The binder covers a surface of the DUF59 domain-containing protein from Actinomadura sp. KC216 that is formed mostly by loops, with a few helical residues near the C-terminus. It is an 83-residue minibinder that faces this surface with three strands and their neighbouring loops. All structures and binding effects described here are computed, and none is an experimental measurement.

Target sequence: MTRESVLETLRDCYDPEIPVNVVDLGLVHDVRVTAGRVRVLMTLTSRFCPMAEHMANEVRERLVALDGVAGAEVELVWDPPWTPARMTDAGRRELGMK

Starting binder sequence: RLSAAEQIRAKIRRIRENGPLYASLLFPPDDDGVLKIVYLYRDEDGRIFLRFLRGRPDEPLEAAPFRPVTDDVIADAVRRILR

This is the structural model for those sequences.
Amino acid sequence: MTRESVLETLRDCYDPEIPVNVVDLGLVHDVRVTAGRVRVLMTLTSRFCPMAEHMANEVRERLVALDGVAGAEVELVWDPPWTPARMTDAGRRELGMK
Amino acid sequence: RLSAAEQIRAKIRRIRENGPLYASLLFPPDDDGVLKIVYLYRDEDGRIFLRFLRGRPDEPLEAAPFRPVTDDVIADAVRRILR
């Protein structure tokens, strides 16, 4: 289990309010993999989204489903707040931005 | 091409017809690249809420409060989109 395979899994997870994967939105702050346990520190595009816990649980379930993962934790943080400047070029293109 | 109001109403209809619990509509940005988003959410009681989101590149998203969908709420969102 590598950090990169965790990031690839996260590219299948989408923000509830902006339909782009969480990696290309720049929502992922940190990924740690230790002894088969995965810990993801991430944010969402806006605080107080009613689907925030649903999304965090979906991420955790996808990570737990990976081979060699004994457990997964997803921590949502809100500081610093997300800005659109954190998107990758791929995320910007998906939204039709220049 | 559907107007902004028509697009919003179409998404509300799809959510009501047992579609997804939420949906986002992205509208073309201004010349300065500001994101404009309408977010729709259906709660446990089946009530549909709308909020408008504006995203300037280096600032946190400006998120209006959720409001229950009404004609006035939709019209207000359209005015924000067209500005």

Each step mutates the parent, meaning the best binder so far, and is compared with it.

Step 1 combines Y39R, R51Y, D58H and L61Y, and predicted binding falls sharply. In the parent, binder Tyr39 rests against target Glu17 and Cys49, binder Arg51 forms a salt bridge with that glutamate, and binder Leu61 lies against target Thr45 and Trp82. Binder Asp58 only grazes the target. The variant cannot be placed reliably, so the loss cannot be traced to any one mutation.

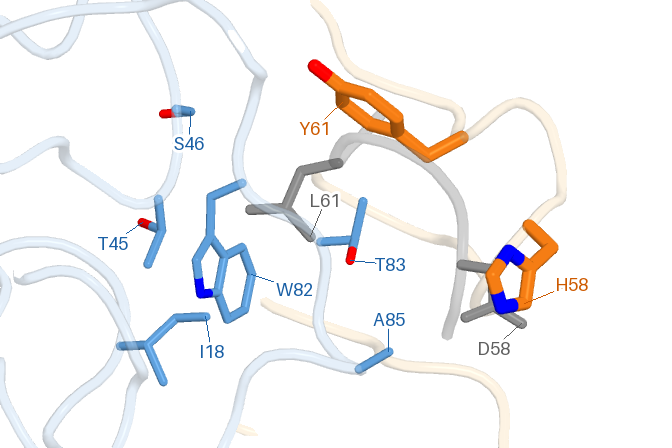
L61Y and D58H laid onto the parent's pose near target Thr45, Trp82, Thr83 and Ala85, with old side chains gray, new ones orange and target residues blue. The close-ups each come from a single predicted structure, whose polar contacts are dashed; some don't hold up in repeat predictions, and the text doesn't count them.

With D58E in step 2, binding is expected to stay level with the parent. The longer loop side chain keeps its charge and still only brushes target Thr83 and Ala85. Binder Arg51 gains a hydrogen bond to the backbone of target Phe48, without evident benefit, and the parent is retained.

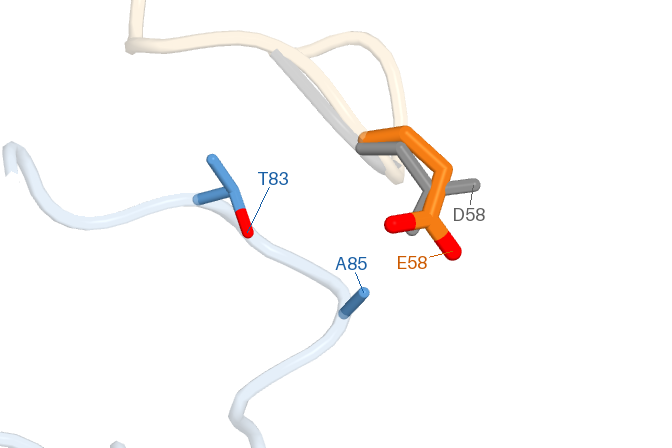
D58E beside target Thr83 and Ala85.

In step 3, the model suggests that Y39R with F66E leaves affinity about where it was. On the binder's second strand, Arg39 forms a salt bridge with target Glu17, hydrogen-bonds to the Phe48 backbone and touches Pro50. However, binder Arg51 loses its own bridge to Glu17, and binder Glu66 gives up the phenylalanine's contact with target Pro50. One arginine seems simply to replace the other, and neither mutation is kept.

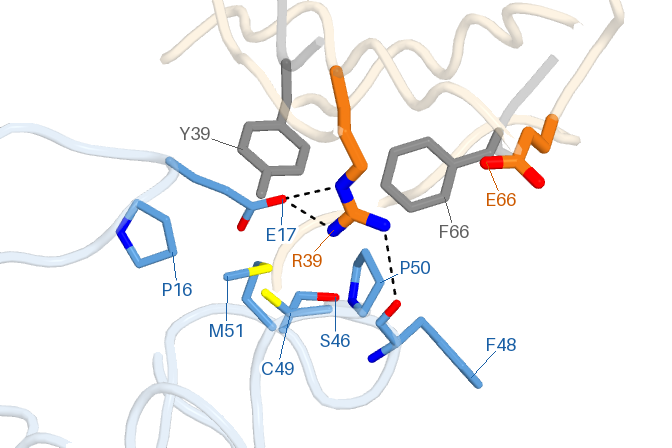
Y39R and F66E with target Glu17, Phe48, Cys49 and Pro50.

For Y41V with P57L, step 4, the prediction is no real departure from the parent. Binder Val41 reaches target Pro50 and Met51 as the tyrosine did, suggesting that the ring is dispensable. Binder Leu57 preserves its loop's backbone hydrogen bonds to target Thr83 and Ala85 and adds nonpolar contact with Pro84 and Ala85. The pair is set aside.

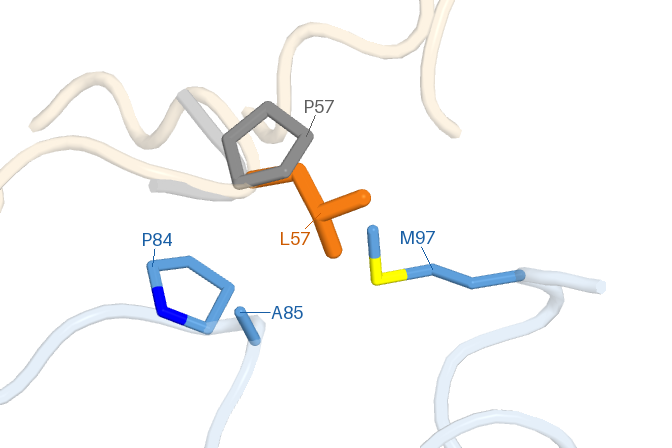
P57L near target Pro84, Ala85 and Met97.

Step 5 makes Y39R alone, and predicted binding goes down. The binder tyrosine's contacts with target Glu17 and Cys49 give way to an uncertain pose. A nearby acid is apparently not enough to make arginine useful here, perhaps because binder Arg51 already pairs with it. Why the same arginine is tolerated alongside F66E remains unclear.

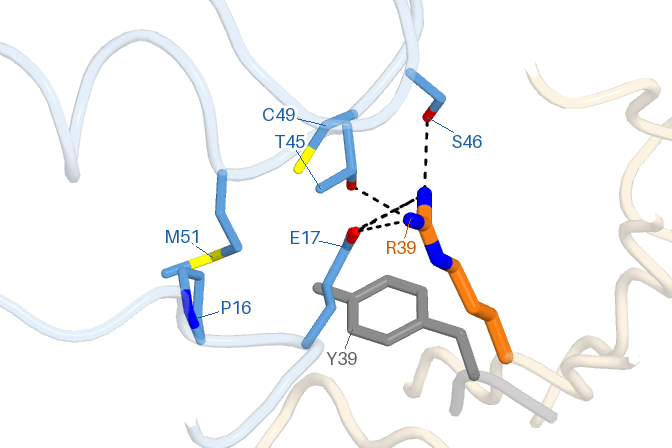
Y39R among target Pro16, Glu17, Cys49 and Met51.

Once Y41M and R56N are introduced in step 6, binding is expected to remain about the same. Binder Met41 holds target Pro50 but no longer Met51, and binder loop position 56 skims target Pro84 with either side chain. Both positions appear permissive, and the parent stands.

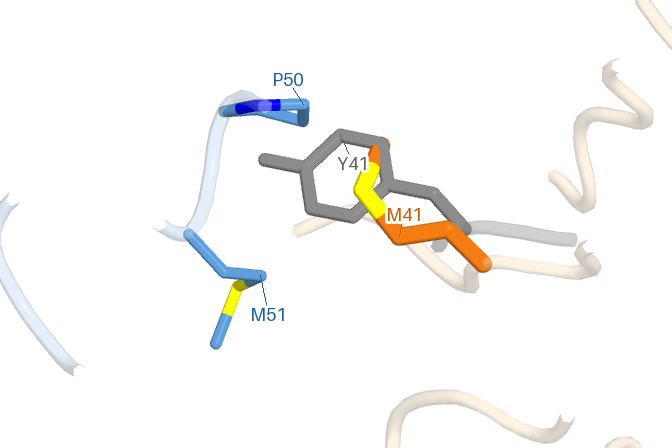
Y41M beside target Pro50 and Met51.

The model suggests that L35K, P57T and F66L, in step 7, leave affinity far lower than before. In the parent, Leu35 on the second strand meets target Pro84 and Met97, while binder Pro57 sits by target Ala85 and binder Phe66 by target Pro50. No dependable pose emerges for the variant. Lysine would bring a charge into a nonpolar contact, a plausible but unseparated cause.

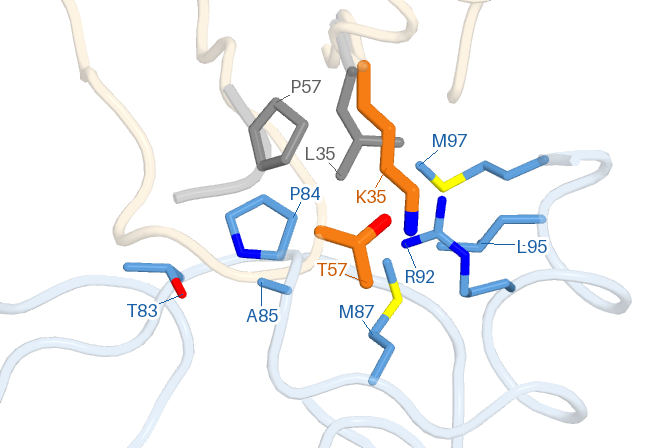
L35K and P57T laid onto the parent's pose near target Pro84, Ala85, Leu95 and Met97.

Step 8, L35G with P57R, brings a steep predicted decline. Glycine removes the binder side chain that met target Pro84 and Met97 and is poor at stabilising strands, while arginine replaces the loop's rigid proline. The binding mode again becomes uncertain, and either mutation could be responsible.

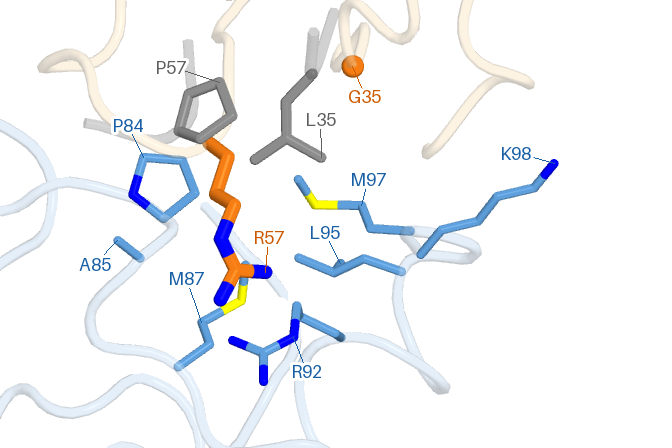
P57R and L35G near target Pro84, Ala85, Arg92 and Met97.

When step 9 makes Y39W and P57L, predicted binding goes up. Binder Trp39 keeps the tyrosine's contacts with target Glu17 and Cys49, extends to Pro16, Pro50 and Met51, and hydrogen-bonds to the Pro16 backbone. An indole suits such a site, offering a broad nonpolar face and an NH donor. Binder Leu57 lies against target Pro84 and Ala85, while binder Leu35 loses touch with that proline. The tryptophan is the likelier contributor, though it is not tested alone. This variant becomes the parent.

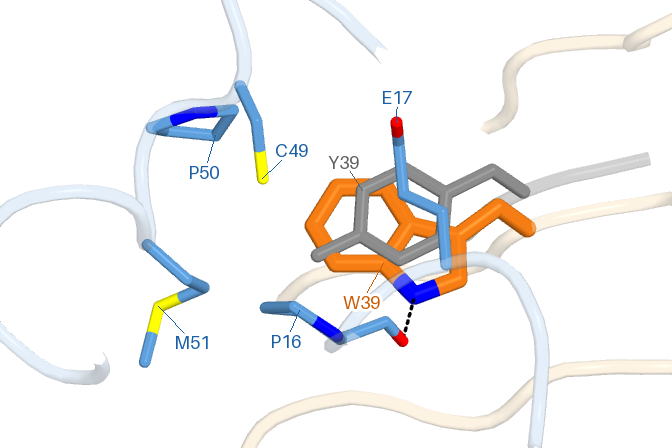
Y39W with target Pro16, Glu17, Cys49, Pro50 and Met51.

With I12V and W39P in step 10, binding is expected to increase. Binder position 12, in the first helix, has no lasting target contact, and binder Pro39 retains only target Glu17 from the tryptophan's site. Elsewhere, binder Tyr22 gains contact with target His54 and a hydrogen bond to Glu58, and binder Phe66 reaches target Glu17. These gains may compensate, but the local contacts do not explain the improvement. Both mutations are carried forward.

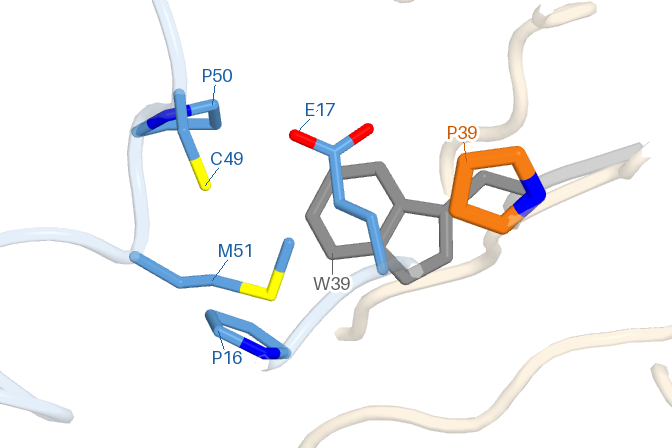
W39P with target Pro16, Glu17, Cys49, Pro50 and Met51.

In step 11, the model puts affinity much lower for L26E with R51N. On the binder's first strand, Glu26 only grazes target Pro19 and Leu95, where leucine had firm contact with Leu95. On the third, Asn51 loses the arginine's salt bridge to target Glu17 and hydrogen bond to Ser46. Binder Tyr22 and Ser24 also lose hydrogen bonds to the target. A charge beside nonpolar residues and a broken ion pair may both contribute.

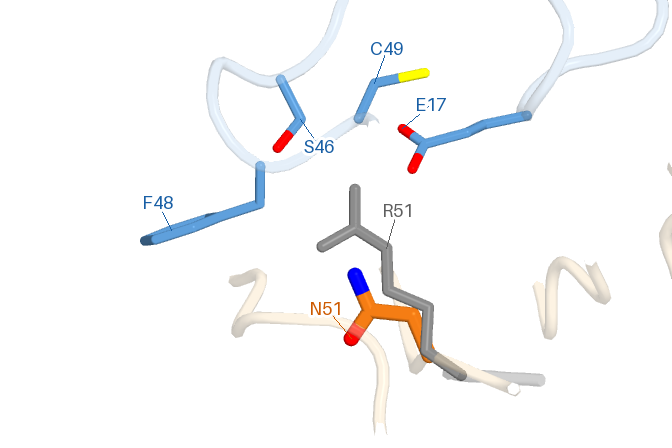
R51N near target Glu17, Ser46, Phe48 and Cys49.

For L26V, step 12, the prediction is an improvement over the parent. Binder Val26 keeps contact with target Leu95 and adds Pro19, although binder Leu57 lacks a backbone hydrogen bond to target Thr83. Valine favors strands, and its compact nonpolar shape probably fits this spot better than leucine or glutamate. The mutation is kept.

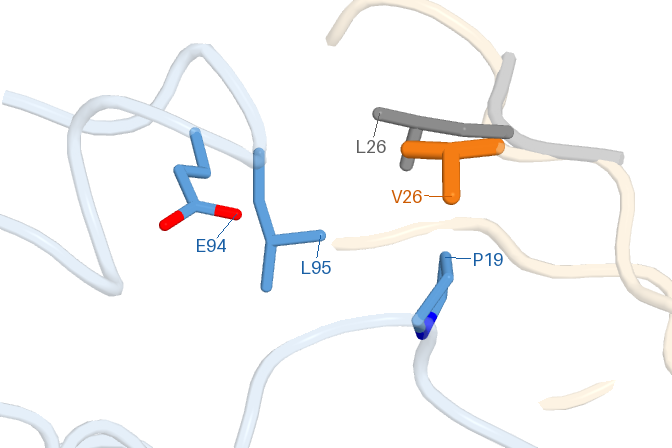
L26V beside target Pro19, Glu94 and Leu95.

Step 13 makes L21V and L35I, and predicted binding drops steeply. In the parent, loop residue Leu21 touches target His54, and binder Leu35 meets target Leu95 and Met97. The variant has no well-defined pose. Both replacements are nonpolar but branch closer to the backbone, so shape may matter at one or both positions.

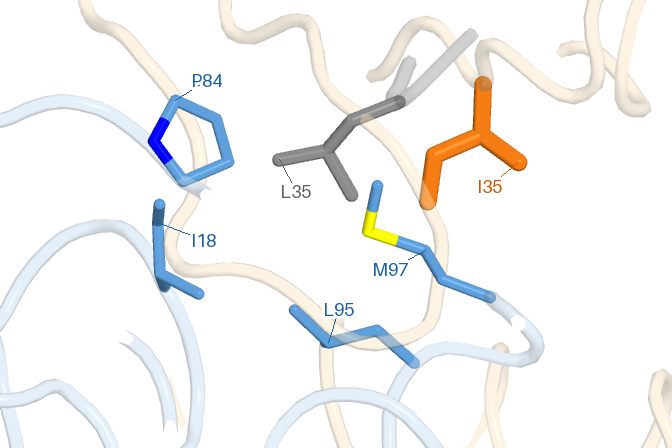
L35I laid onto the parent's pose near target Ile18, Pro84, Leu95 and Met97.

Once P39W, G55A and F66L are combined in step 14, binding is expected to rise. Binder Trp39 recovers the hydrogen bond to the target's Pro16 backbone and covers Pro16, Glu17, Pro50 and Met51. Binder Leu66 keeps only target Pro50, ceding Glu17 and Met51, and the methyl of binder Ala55 meets target Pro84. Binder Leu61 gains target Ile18, while the Leu21 contact with target His54 and the Tyr22 bond to target Glu58 disappear. The smaller residue at 66 may complement the indole. All three mutations pass into the parent.

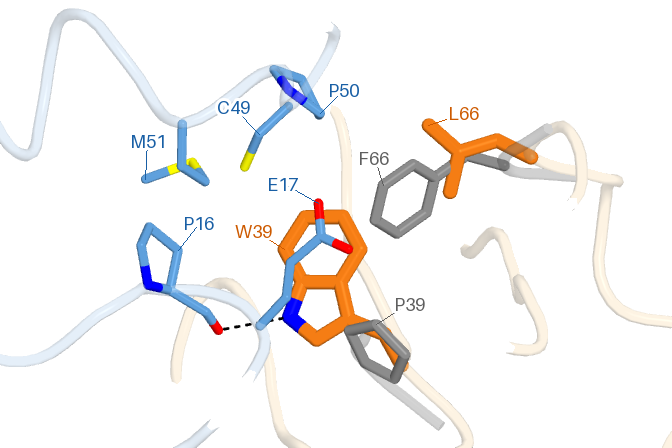
P39W and F66L with target Pro16, Glu17, Pro50 and Met51.

The model suggests that K11A, P29V, L61F and A64P, in step 15, leave affinity higher than before. Binder Phe61 keeps the leucine's contacts with target Ile18, Thr45 and Trp82 and adds Pro84, as a larger ring in a mostly nonpolar hollow might. Binder Val29 adds target Gly96 to the proline's contact with Met97, while binder positions 11 and 64 make no steady contact. Binder Ser24 gains a hydrogen bond to the target's Pro16 backbone, and binder Leu57 loses its bond to target Ala85. The four mutations are kept and share the credit.

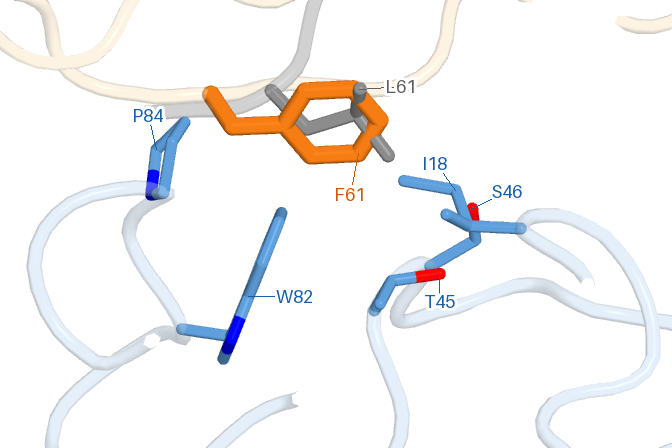
L61F among target Ile18, Thr45, Trp82 and Pro84.

For W39P with F61L, step 16, the prediction is a large decline. Binder Pro39 touches only target Glu17, and binder Leu61 only target Thr45, so two broad aromatic contacts shrink together. The same two residues coexist in the improved design of step 10, which suggests that their value depends on the surrounding sequence.

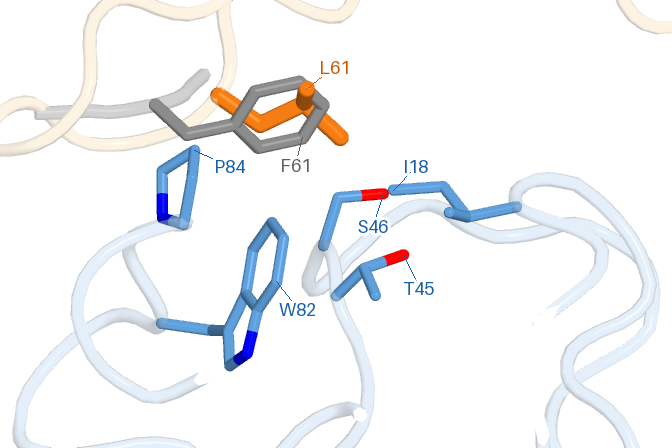
F61L among target Ile18, Thr45, Trp82 and Pro84.

When step 17 makes A63R, predicted binding goes down. The binder's loop alanine rests against target Ser46, whereas the arginine hydrogen-bonds to the backbone of target Thr45 and Trp82. The new bonds do not explain a loss, though they may fail to repay the cost of immobilising and desolvating a long charged side chain.

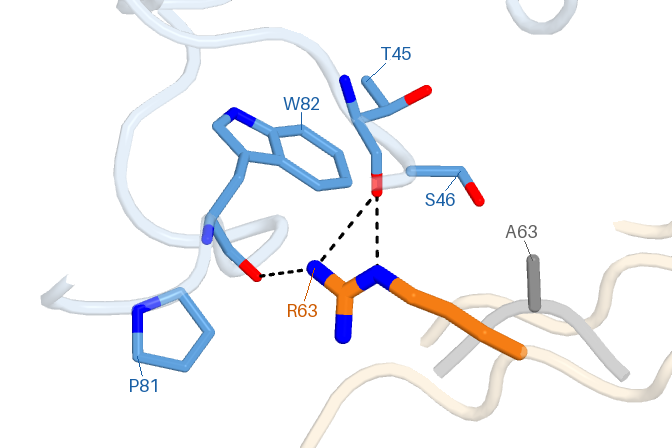
A63R near target Thr45, Ser46, Pro81 and Trp82.

With R51L and L66E in step 18, binding is expected to fall far below the parent. Binder Leu51 cannot form the salt bridge with target Glu17, binder Glu66 puts a charge where leucine met target Pro50, and the pose is unresolved. Glutamate at 66 is tolerated in step 3, where an arginine still pairs with Glu17, so the missing bridge is the stronger suspect.

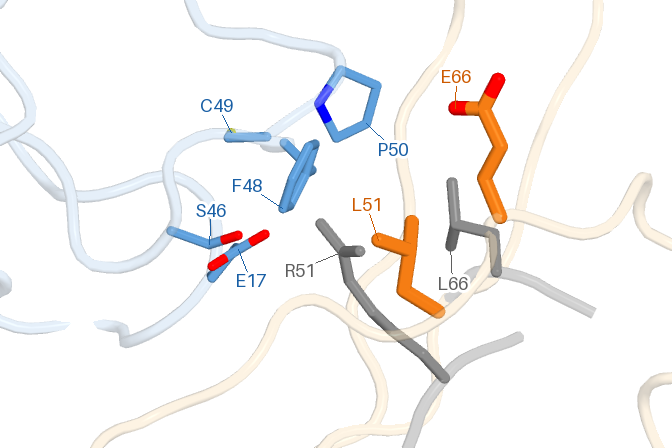
R51L and L66E near target Glu17, Ser46, Phe48 and Pro50.

In step 19, the model suggests that Y22F leaves affinity essentially unchanged. Either ring on the binder's first strand lies against target Pro16 and Met51, so the hydroxyl appears to add little in this parent. Tyrosine is retained.

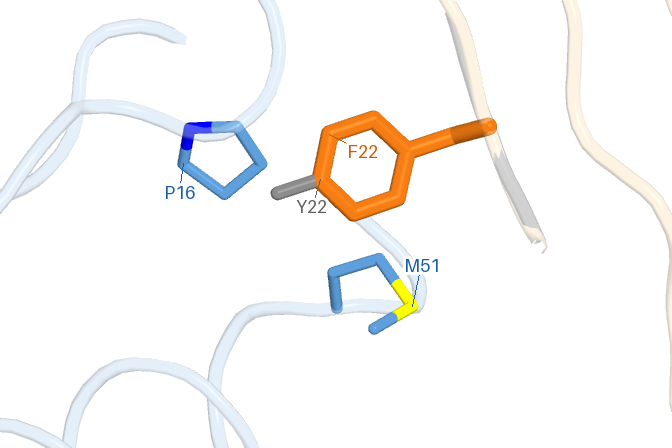
Y22F beside target Pro16 and Met51.

The best design is therefore the product of step 15, carrying K11A, I12V, L26V, P29V, Y39W, G55A, P57L, L61F, A64P and F66L. Its interface is modelled with confidence, and it is predicted to bind far better than the starting binder.

Final binder sequence: RLSAAEQIRAAVRRIRENGPLYASLVFPVDDDGVLKIVWLYRDEDGRIFLRFLRARLDEPFEAPPLRPVTDDVIADAVRRILR

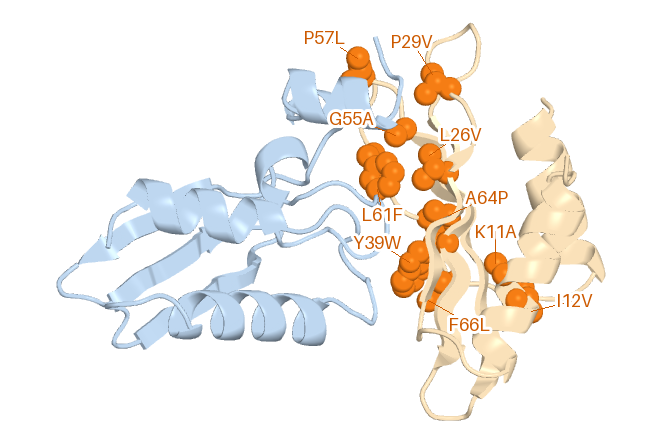
The final complex, with the target pale blue, the binder pale orange and side chains that differ from the start shown as orange spheres.

The predictions favor a largely nonpolar binding face with a few polar anchors. Target Glu17 is best served by arginine at binder position 51, with binder Ser24 hydrogen-bonding to the target backbone at Pro16 and Glu17. The patch of target Pro16, Cys49, Pro50 and Met51 suits tryptophan at binder 39, flanked by an aromatic ring at 22 and nonpolar residues at 41 and 66, although proline at 39 serves in one background. The hollow lined by target Ile18, Thr45, Trp82 and Pro84 accommodates phenylalanine at binder 61. Toward target Pro19, Leu95 and Met97, the favored binder residues are valine at 26 and 29 and leucine at 35 and 57.

The predictions argue against leaving target Glu17 without a positive partner, placing a charge at binder 26, replacing binder Leu35, or shrinking both aromatics at 39 and 61, though these warnings all come from combined mutations. Arginine introduced alone at binder 39 or 63 is also disfavored.